# Stepwise edits to a nanobody directed at a Marinobacter anti-anti-sigma factor

The target was an anti-anti-sigma factor from Marinobacter.

Target sequence: MNSVADFDNDTGCLSFRGELTIYEANAASEHLCQAFASGGLRSVDLGGVTELDTAGLQILLLARRLEVSGSQTVALVNHSEAVREVFELAELEGQP

Starting nanobody, numbered sequentially rather than by an antibody scheme: QVQLVESGGGLVQAGGSLRLSCAASGSDFEIYLAGWYRQAPGKQRELVAVIMSATTEAYADSVEGRSTISSDNAKNTVYLQLSSLKPEDTAVYYCNAIPISIRNPLDADKYWGQGTQVTVSS

This is the structural model for those sequences.
């Protein structure tokens, strides 16, 4: 079974792996919402993401806007080369 | 600009039910993330439930089994049905939404409502 995401309750890190595209969007959204609703979500690790399309990017942009307890937001970390390339094209680095 | 208006709060006895509504004004929305949060006196605001793409929802442990989040895209409205209410559910309930524009789906701002008070008496 290829898992698109795993959530580590000890660290609060949700790790996406493989392709994060329209074909995986429903599963990725479910993992994100469940991790977020747990109250323990702190970060999303993108080091294992090998391909990202517009649907995947939209999920990540929404994740970055989630507010955890006390106005803390979810951090996107460990951008893979594939993810970094897409963010640079969208000019999202350094955007407020 | 998008504005969110919560309604449906009020005073209810323990064991009762309420349906909270969050109406988003605007047009050209297709898909958005929405959530319900609550803040009791002296506590931090906490998540109650979240819905993404109108069909994918999740709940905080404290309300699982006692709440349902749903949406009505035709009305641009998100609902939170609360049941089996307890005094511990007393709080101001806020909705949060990120409407996604059809014309520019990568340019989405986060919006908060003003809140609606829920008070559960024993």
């Amino acid at each position: 079974m290829n898992s698109v995401a795993d959530f580590d309750n000890d660290t609060g890190c949700l790790s996406f792996r493989g392709e994060l595209t329209i074909y995986e969007a429903n599963a990725a959204s479910e993992h994100l919402c469940q991790a977020f609703a747990s109250g323990g979500l702190r970060s999303v690790d993108l080091g294992g993401v090998t391909e990202l399309d517009t649907a995947g990017l939209q999920i990540l942009l929404l994740a970055r806007r989630l507010e955890v307890s006390g106005s803390q937001t979810v951090a996107l970390v460990n951008h893979s080369e594939a993810v970094r390339e897409v963010f640079e094209l969208a000019e999202l680095e350094g955007q407020p | 600009q998008v504005q969110l208006v919560e309604s449906g709060g009020g005073l209810v006895q323990a064991g009762g039910s309420l349906r909270l509504s969050c109406a988003a004004s605007g047009s050209d929305f297709e898909i958005y993330l929405a959530g319900w949060y609550r803040q009791a006196p002296g506590k931090q605001r906490e998540l109650v439930a979240v819905i993404m793409s109108a069909t994918t929802e999740a709940y905080a442990d404290s309300v699982e089994g006692r709440s349902t989040i749903s949406s009505d895209n035709a009305k641009n409205t998100v609902y939170l049905q609360l049941s089996s209410l307890k005094p511990e559910d007393t709080a101001v309930y806020y909705c949060n939404a990120i409407p996604i524009s059809i014309r520019n789906p990568l340019d989405a701002d986060k919006y908060w409502g003003q809140g609606t008070q829920v008070t559960v008496s024993s």

All structures and binding effects below were computed, not measured, and should be read as predictions.

## Step 1. p.Met52Ser and p.Thr56Val

In the binder's CDR2, Met52 rested against target Ser29, Cys33 and Leu62, and Thr56 against target Ser29, Glu30 and Cys33. Replacing both reduced predicted engagement, so the starting nanobody remained the working design. The variant could not be placed reliably. Shortening the methionine may have removed useful nonpolar packing, but neither edit was tested alone.

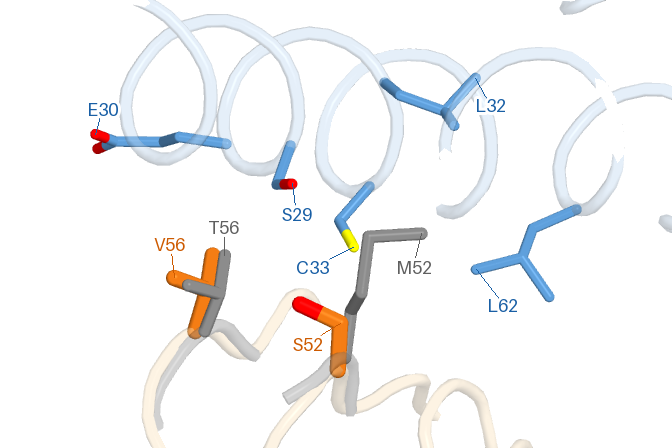
Edits p.Met52Ser and p.Thr56Val overlaid on the earlier pose, with old side chains gray, new ones orange, and target Ser29, Glu30, Leu32, Cys33 and Leu62 blue. Only one of the repeated predictions is pictured each time, with dashes for its possible hydrogen bonds; the text follows the consensus of the predictions, so the two can differ.

## Step 2. p.Leu33Lys and p.Asp109Trp

Binder Leu33 (CDR1) contacted target Leu62 and Leu66, while Asp109 (CDR3) grazed target Arg65. The edits were predicted to weaken binding and were dropped. Again, no dependable pose emerged. A charge beside two leucines was plausibly costly, although the bulky tryptophan could also have contributed.

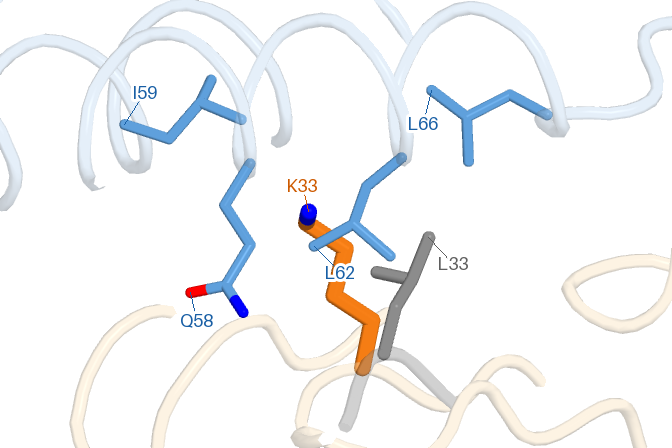
Edit p.Leu33Lys overlaid on the earlier pose, with target Gln58, Ile59, Leu62 and Leu66.

## Step 3. p.Ser101Ala and p.Ala108Pro

In CDR3, Ser101 had no persistent target contact, and the Ala108 backbone hydrogen-bonded to target Arg65. The resulting binder was predicted to be tighter and became the working design.

Neither new residue held a stable contact, but the pose shifted. Framework Arg45 gained a backbone hydrogen bond with target Gly70, and binder Met52 exchanged target Cys33 for Leu32. Binder Gln44 and Leu106 lost target Ser69 and Leu61, respectively. Proline restricts the backbone and may have favored a suitable loop shape, though its effect was not isolated.

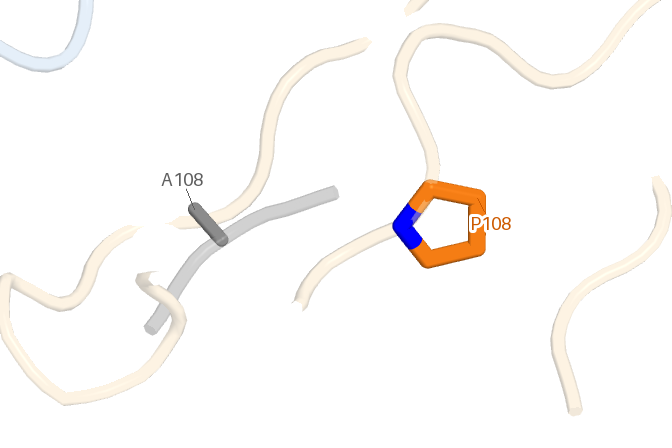
Edit p.Ala108Pro, with the earlier binder overlaid on the new pose.

## Step 4. p.Pro99Glu

CDR3 Pro99 only brushed target Leu62. Its replacement improved predicted engagement and was carried forward. Glu99 found no lasting partner, but binder Ile100 gained packing against target Gln58 and Leu62, and binder Leu106 regained target Leu61. The two contacts acquired in step 3 disappeared. Removing proline perhaps let the loop settle its nonpolar residues onto the target helix.

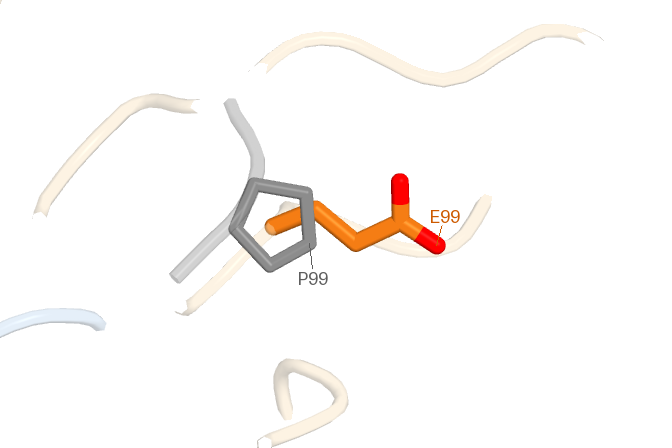
Edit p.Pro99Glu in CDR3.

## Step 5. p.Ile102Val

CDR3 Ile102 did not consistently touch the target. The edit weakened modelled binding and was discarded. Valine, one carbon smaller, also lacked a partner, so the contacts did not explain the loss.

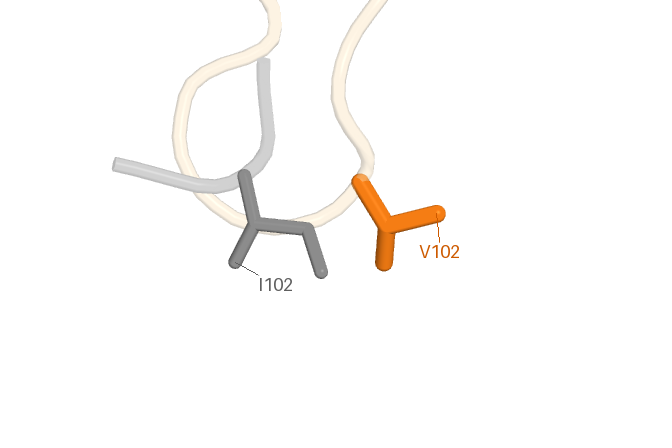
Edit p.Ile102Val in CDR3.

## Step 6. p.Ser53Asn and p.Thr56Ile

In CDR2, Ser53 had no regular partner, while Thr56 lay against target Ser29, Glu30 and Cys33. The variant was predicted to bind about as tightly as the working design and was not adopted. Asn53 stayed unengaged and Ile56 met the same residues, suggesting that the threonine hydroxyl was dispensable.

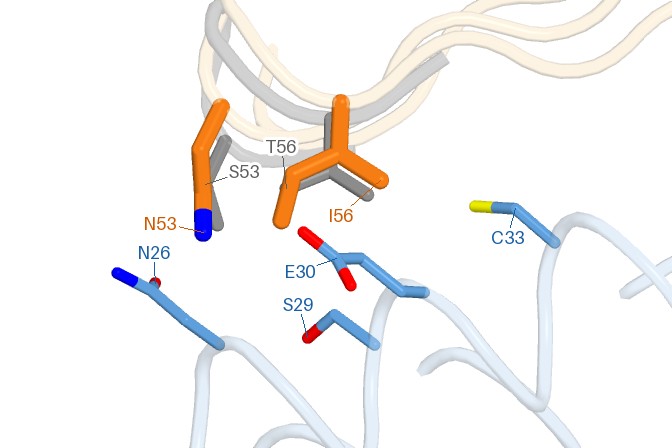
Edits p.Ser53Asn and p.Thr56Ile, with target Asn26, Ser29, Glu30 and Cys33.

## Step 7. p.Asp107Ser and p.Pro108Arg

CDR3 Asp107 formed a salt bridge with target Arg65. Neighboring Pro108 by now lay against target Leu61 and Arg65, with a backbone hydrogen bond to the latter. Predicted engagement fell sharply, and the pair was rejected.

Arg108 kept the proline's contacts, but Ser107 lost the bridge. Binder Ile100 also lost target Leu62, and binder Leu106 lost target Arg64 and Glu91, despite gains outside CDR3. Removing an acid and adding a base beside target Arg65 probably made the local charges incompatible.

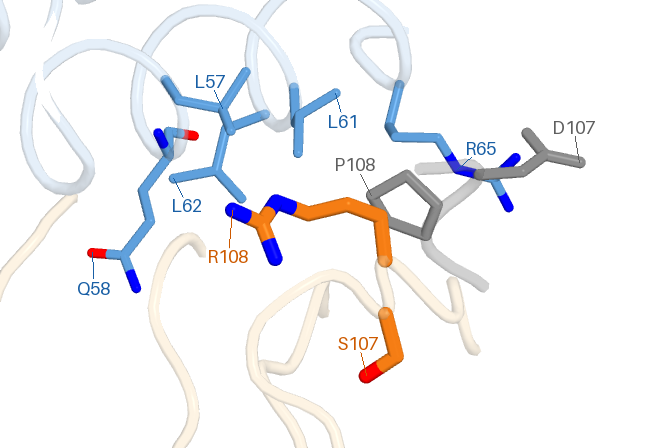
Edits p.Asp107Ser and p.Pro108Arg, with target Leu57, Gln58, Leu61, Leu62 and Arg65.

## Step 8. p.Tyr32Glu and p.Thr56Ile

CDR1 Tyr32 touched target Gln58 and Leu62, and CDR2 Thr56 touched target Ser29, Glu30 and Cys33. Together the edits strengthened predicted binding, and both entered the working design.

Glu32 retained only target Leu62, whereas Ile56 added target Asn26. Binder Met52 gained target Cys33 and Ile59, and binder Arg45 recovered its backbone bond with target Gly70. Closer CDR2 packing may have helped. However, Ile56 had also appeared in the neutral step 6, so the gain may have depended on Glu32 or on the combination.

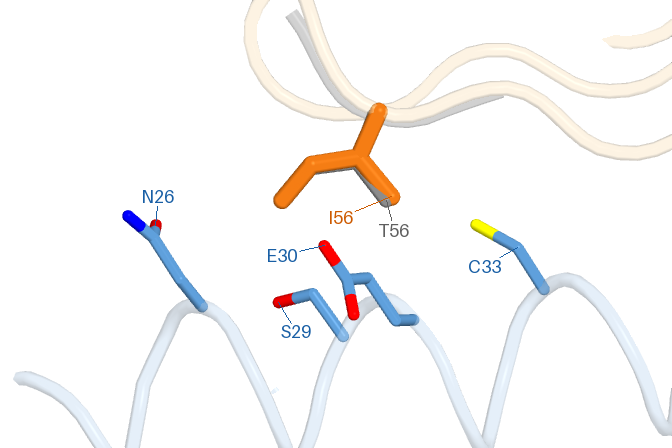
Edit p.Thr56Ile, with target Asn26, Ser29, Glu30 and Cys33.

## Step 9. p.Glu30Ile

The binder's Glu30, in CDR1, had no sustained target contact. The resulting nanobody was predicted to bind about as tightly as the working design and was not kept. Isoleucine likewise found no partner, which may explain the tolerance.

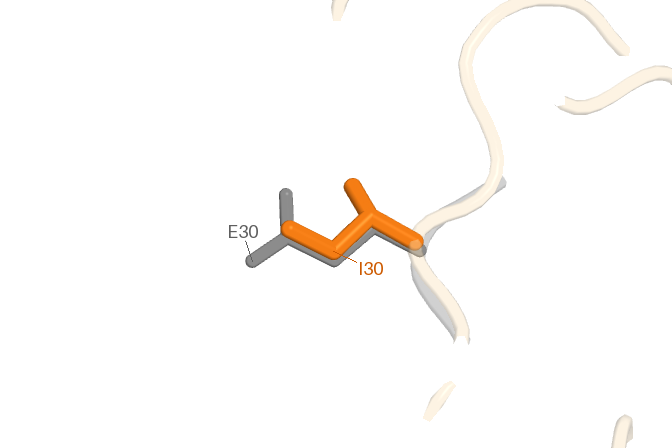
Edit p.Glu30Ile in CDR1.

## Step 10. p.Glu30Ile and p.Ala54Gly

Neither binder Glu30 nor CDR2 Ala54 engaged the target steadily. Predicted engagement was comparable after editing, and the working design stood. Both positions remained unengaged. Binder Met52 lost target Cys33 and Ile59, and binder Ile56 lost target Asn26, suggesting that these contacts from step 8 were not essential.

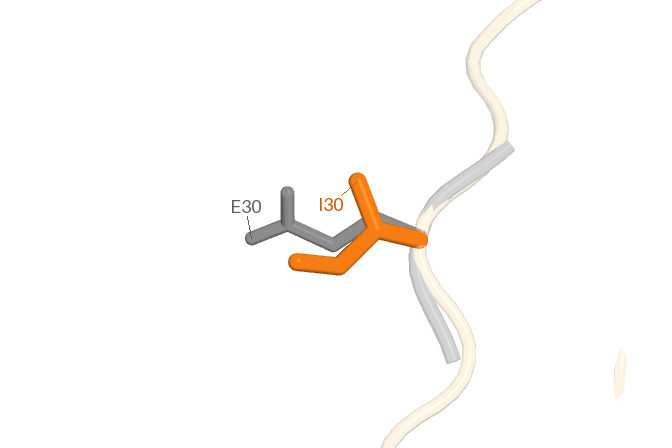
Edit p.Glu30Ile in the double variant.

## Step 11. p.Leu33Trp and p.Leu106Val

Binder Leu33 rested on target Leu62 and Leu66. CDR3 Leu106 contacted target Leu61, Ala90 and Glu91, and its backbone hydrogen-bonded to target Arg64. The edits weakened computed binding and were dropped.

Trp33 additionally reached target Cys33 and Phe36, while Val106 lost target Leu61. Binder Glu32, Tyr37 and Arg45 lost contacts with target Leu62, Glu67 and Gly70, respectively. The large ring may have displaced its neighbors, or valine may have been too short.

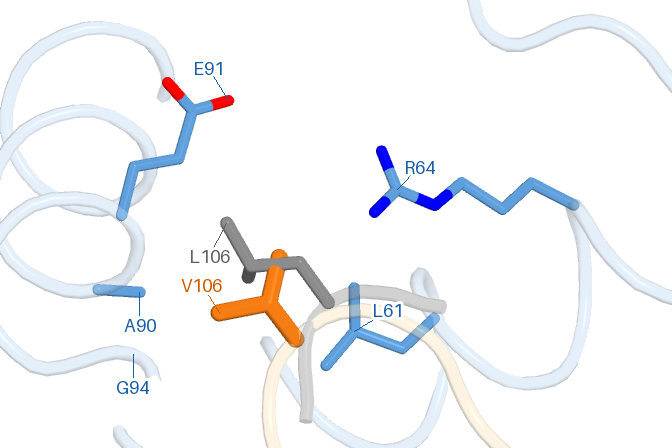
Edit p.Leu106Val, with target Leu61, Arg64, Ala90, Glu91 and Gly94.

## Step 12. p.Ala54Gly

Binder Ala54, which lacked a stable partner, was now edited alone. The variant's predicted affinity roughly matched that of the working design, which was retained. Glycine added no contact, and the methyl group appeared unimportant.

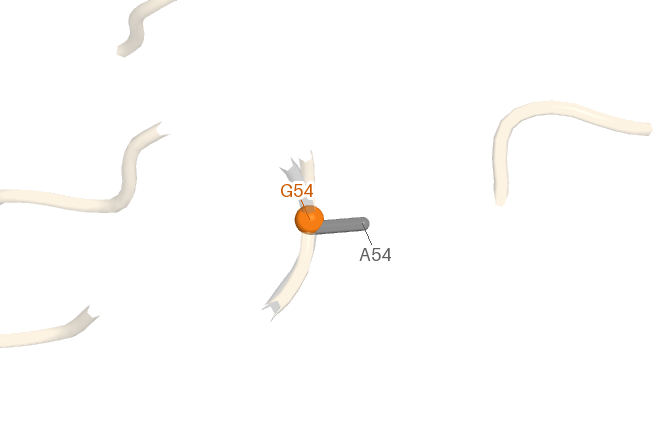
Edit p.Ala54Gly in CDR2.

## Step 13. p.Asn96Arg and p.Asp107Tyr

In CDR3, Asn96 skimmed target Leu66 and Glu67, while Asp107 paired with target Arg65. The edits reduced predicted engagement and were rejected. Arg96 packed against target Leu66 and formed a salt bridge with target Glu67, but framework Arg45 lost its own bridge to that glutamate. Tyr107 held no contact. The new charge pair probably displaced an existing one, leaving the loss at target Arg65 uncompensated.

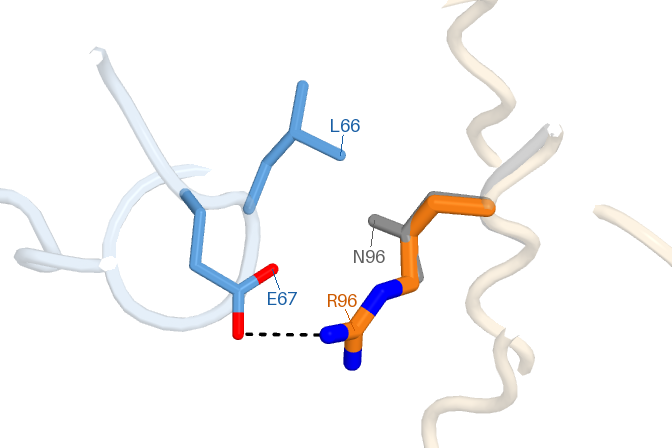
Edit p.Asn96Arg, with target Leu66 and Glu67.

## Step 14. p.Asp28Gly and p.Pro105Leu

CDR1 Asp28 had no enduring contact, and CDR3 Pro105 grazed target Leu61. The pair weakened predicted binding and was discarded. Contacts at both positions were unchanged. Elsewhere, the binder gained packing on target Phe36 and Ala37 but lost contacts with target Gln34, Glu67 and Gly70. Greater loop flexibility may have altered its seating.

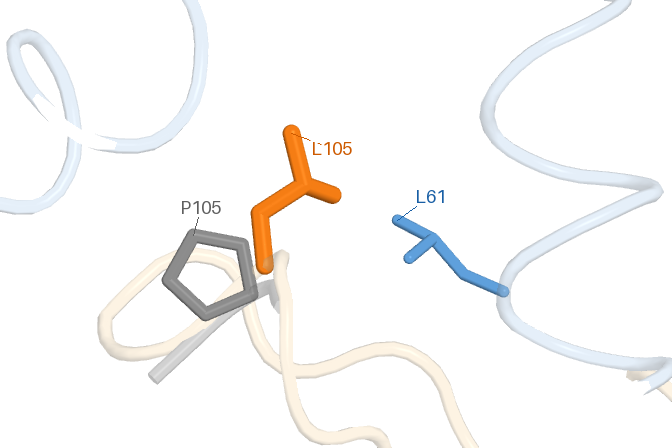
Edit p.Pro105Leu, with target Leu61.

## Step 15. p.Ile56Asn and p.Tyr59Met

In CDR2, Ile56 covered target Asn26, Ser29, Glu30 and Cys33, while Tyr59 brushed target Ala37. The variant was predicted to bind about as tightly and was not adopted. Asn56 hydrogen-bonded to target Asn26 but lost target Cys33, and Met59 remained peripheral. Binder Met52 lost target Cys33, Ile59 and Leu62. The polar bond may have offset the lost packing.

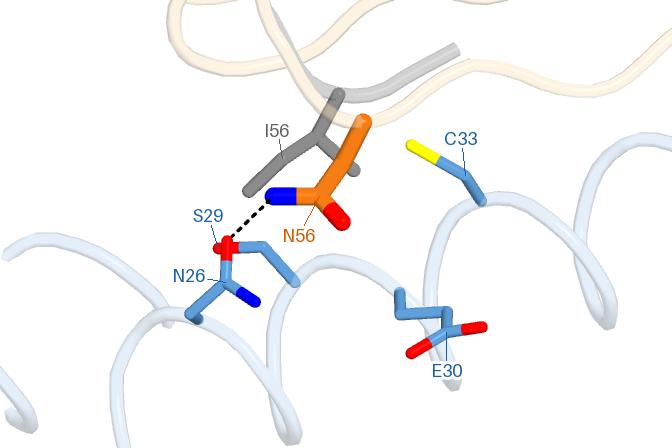
Edit p.Ile56Asn, with target Asn26, Ser29, Glu30 and Cys33.

## Step 16. p.Leu33Phe and p.Lys110Glu

Binder Leu33 touched target Leu62 and Leu66. CDR3 Lys110 formed a salt bridge with target Glu67 and lay against the like-charged target Arg65, hydrogen-bonding to its backbone. Predicted engagement dropped greatly, and the working design was retained.

Glu110 paired with target Arg65 but gave up the lysine's other interactions, while Phe33 added target Phe36. Framework Tyr37 and Arg45 lost their hydrogen bonds to target Glu67 and Gly70, respectively. Poorer anchoring of this target loop was a likely cause, and either edit could have contributed.

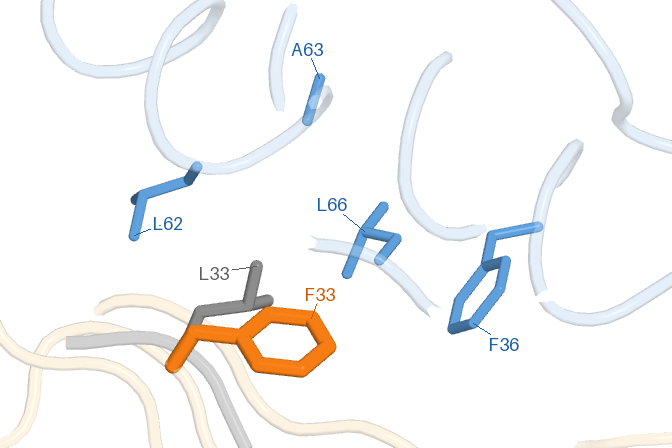
Edit p.Leu33Phe, with target Phe36, Leu62, Ala63 and Leu66.

## Final design and target preferences

The best design came from step 8 and carried p.Tyr32Glu, p.Thr56Ile, p.Pro99Glu, p.Ser101Ala and p.Ala108Pro. Its predicted binding was far better than the starting nanobody's, with moderate confidence in the modelled interface.

Final sequence: QVQLVESGGGLVQAGGSLRLSCAASGSDFEIELAGWYRQAPGKQRELVAVIMSATIEAYADSVEGRSTISSDNAKNTVYLQLSSLKPEDTAVYYCNAIEIAIRNPLDPDKYWGQGTQVTVSS

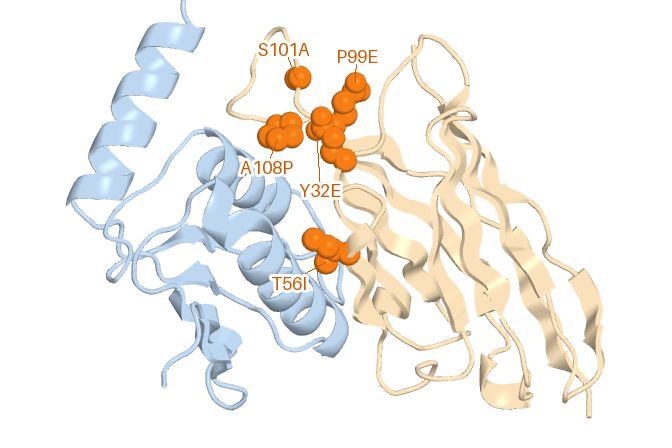
The final complex, with the target pale blue, the binder pale orange and side chains differing from the start as orange spheres.

The predictions favored nonpolar binder side chains over target Leu61, Leu62 and Leu66, supplied by binder Leu33, Met52, Ile98, Ile100, Leu106 and Pro108. Complementary charges bordered this patch: binder Asp107 faced target Arg65, and binder Arg45 and Lys110 faced target Glu67. Framework Tyr37 and Arg45 added hydrogen bonds to the target's loop. Within the binder, glutamate was preferred to proline at position 99, apparently for loop shape, while position 56 tolerated polar and nonpolar residues.

The predictions disfavored shortening binder Ile102. They also disfavored binder variants that removed Asp107, reversed the charge of Lys110, shortened Met52 or Leu106, placed a charge or aromatic ring at position 33, or combined Gly28 with Leu105, although these cautions all came from paired edits.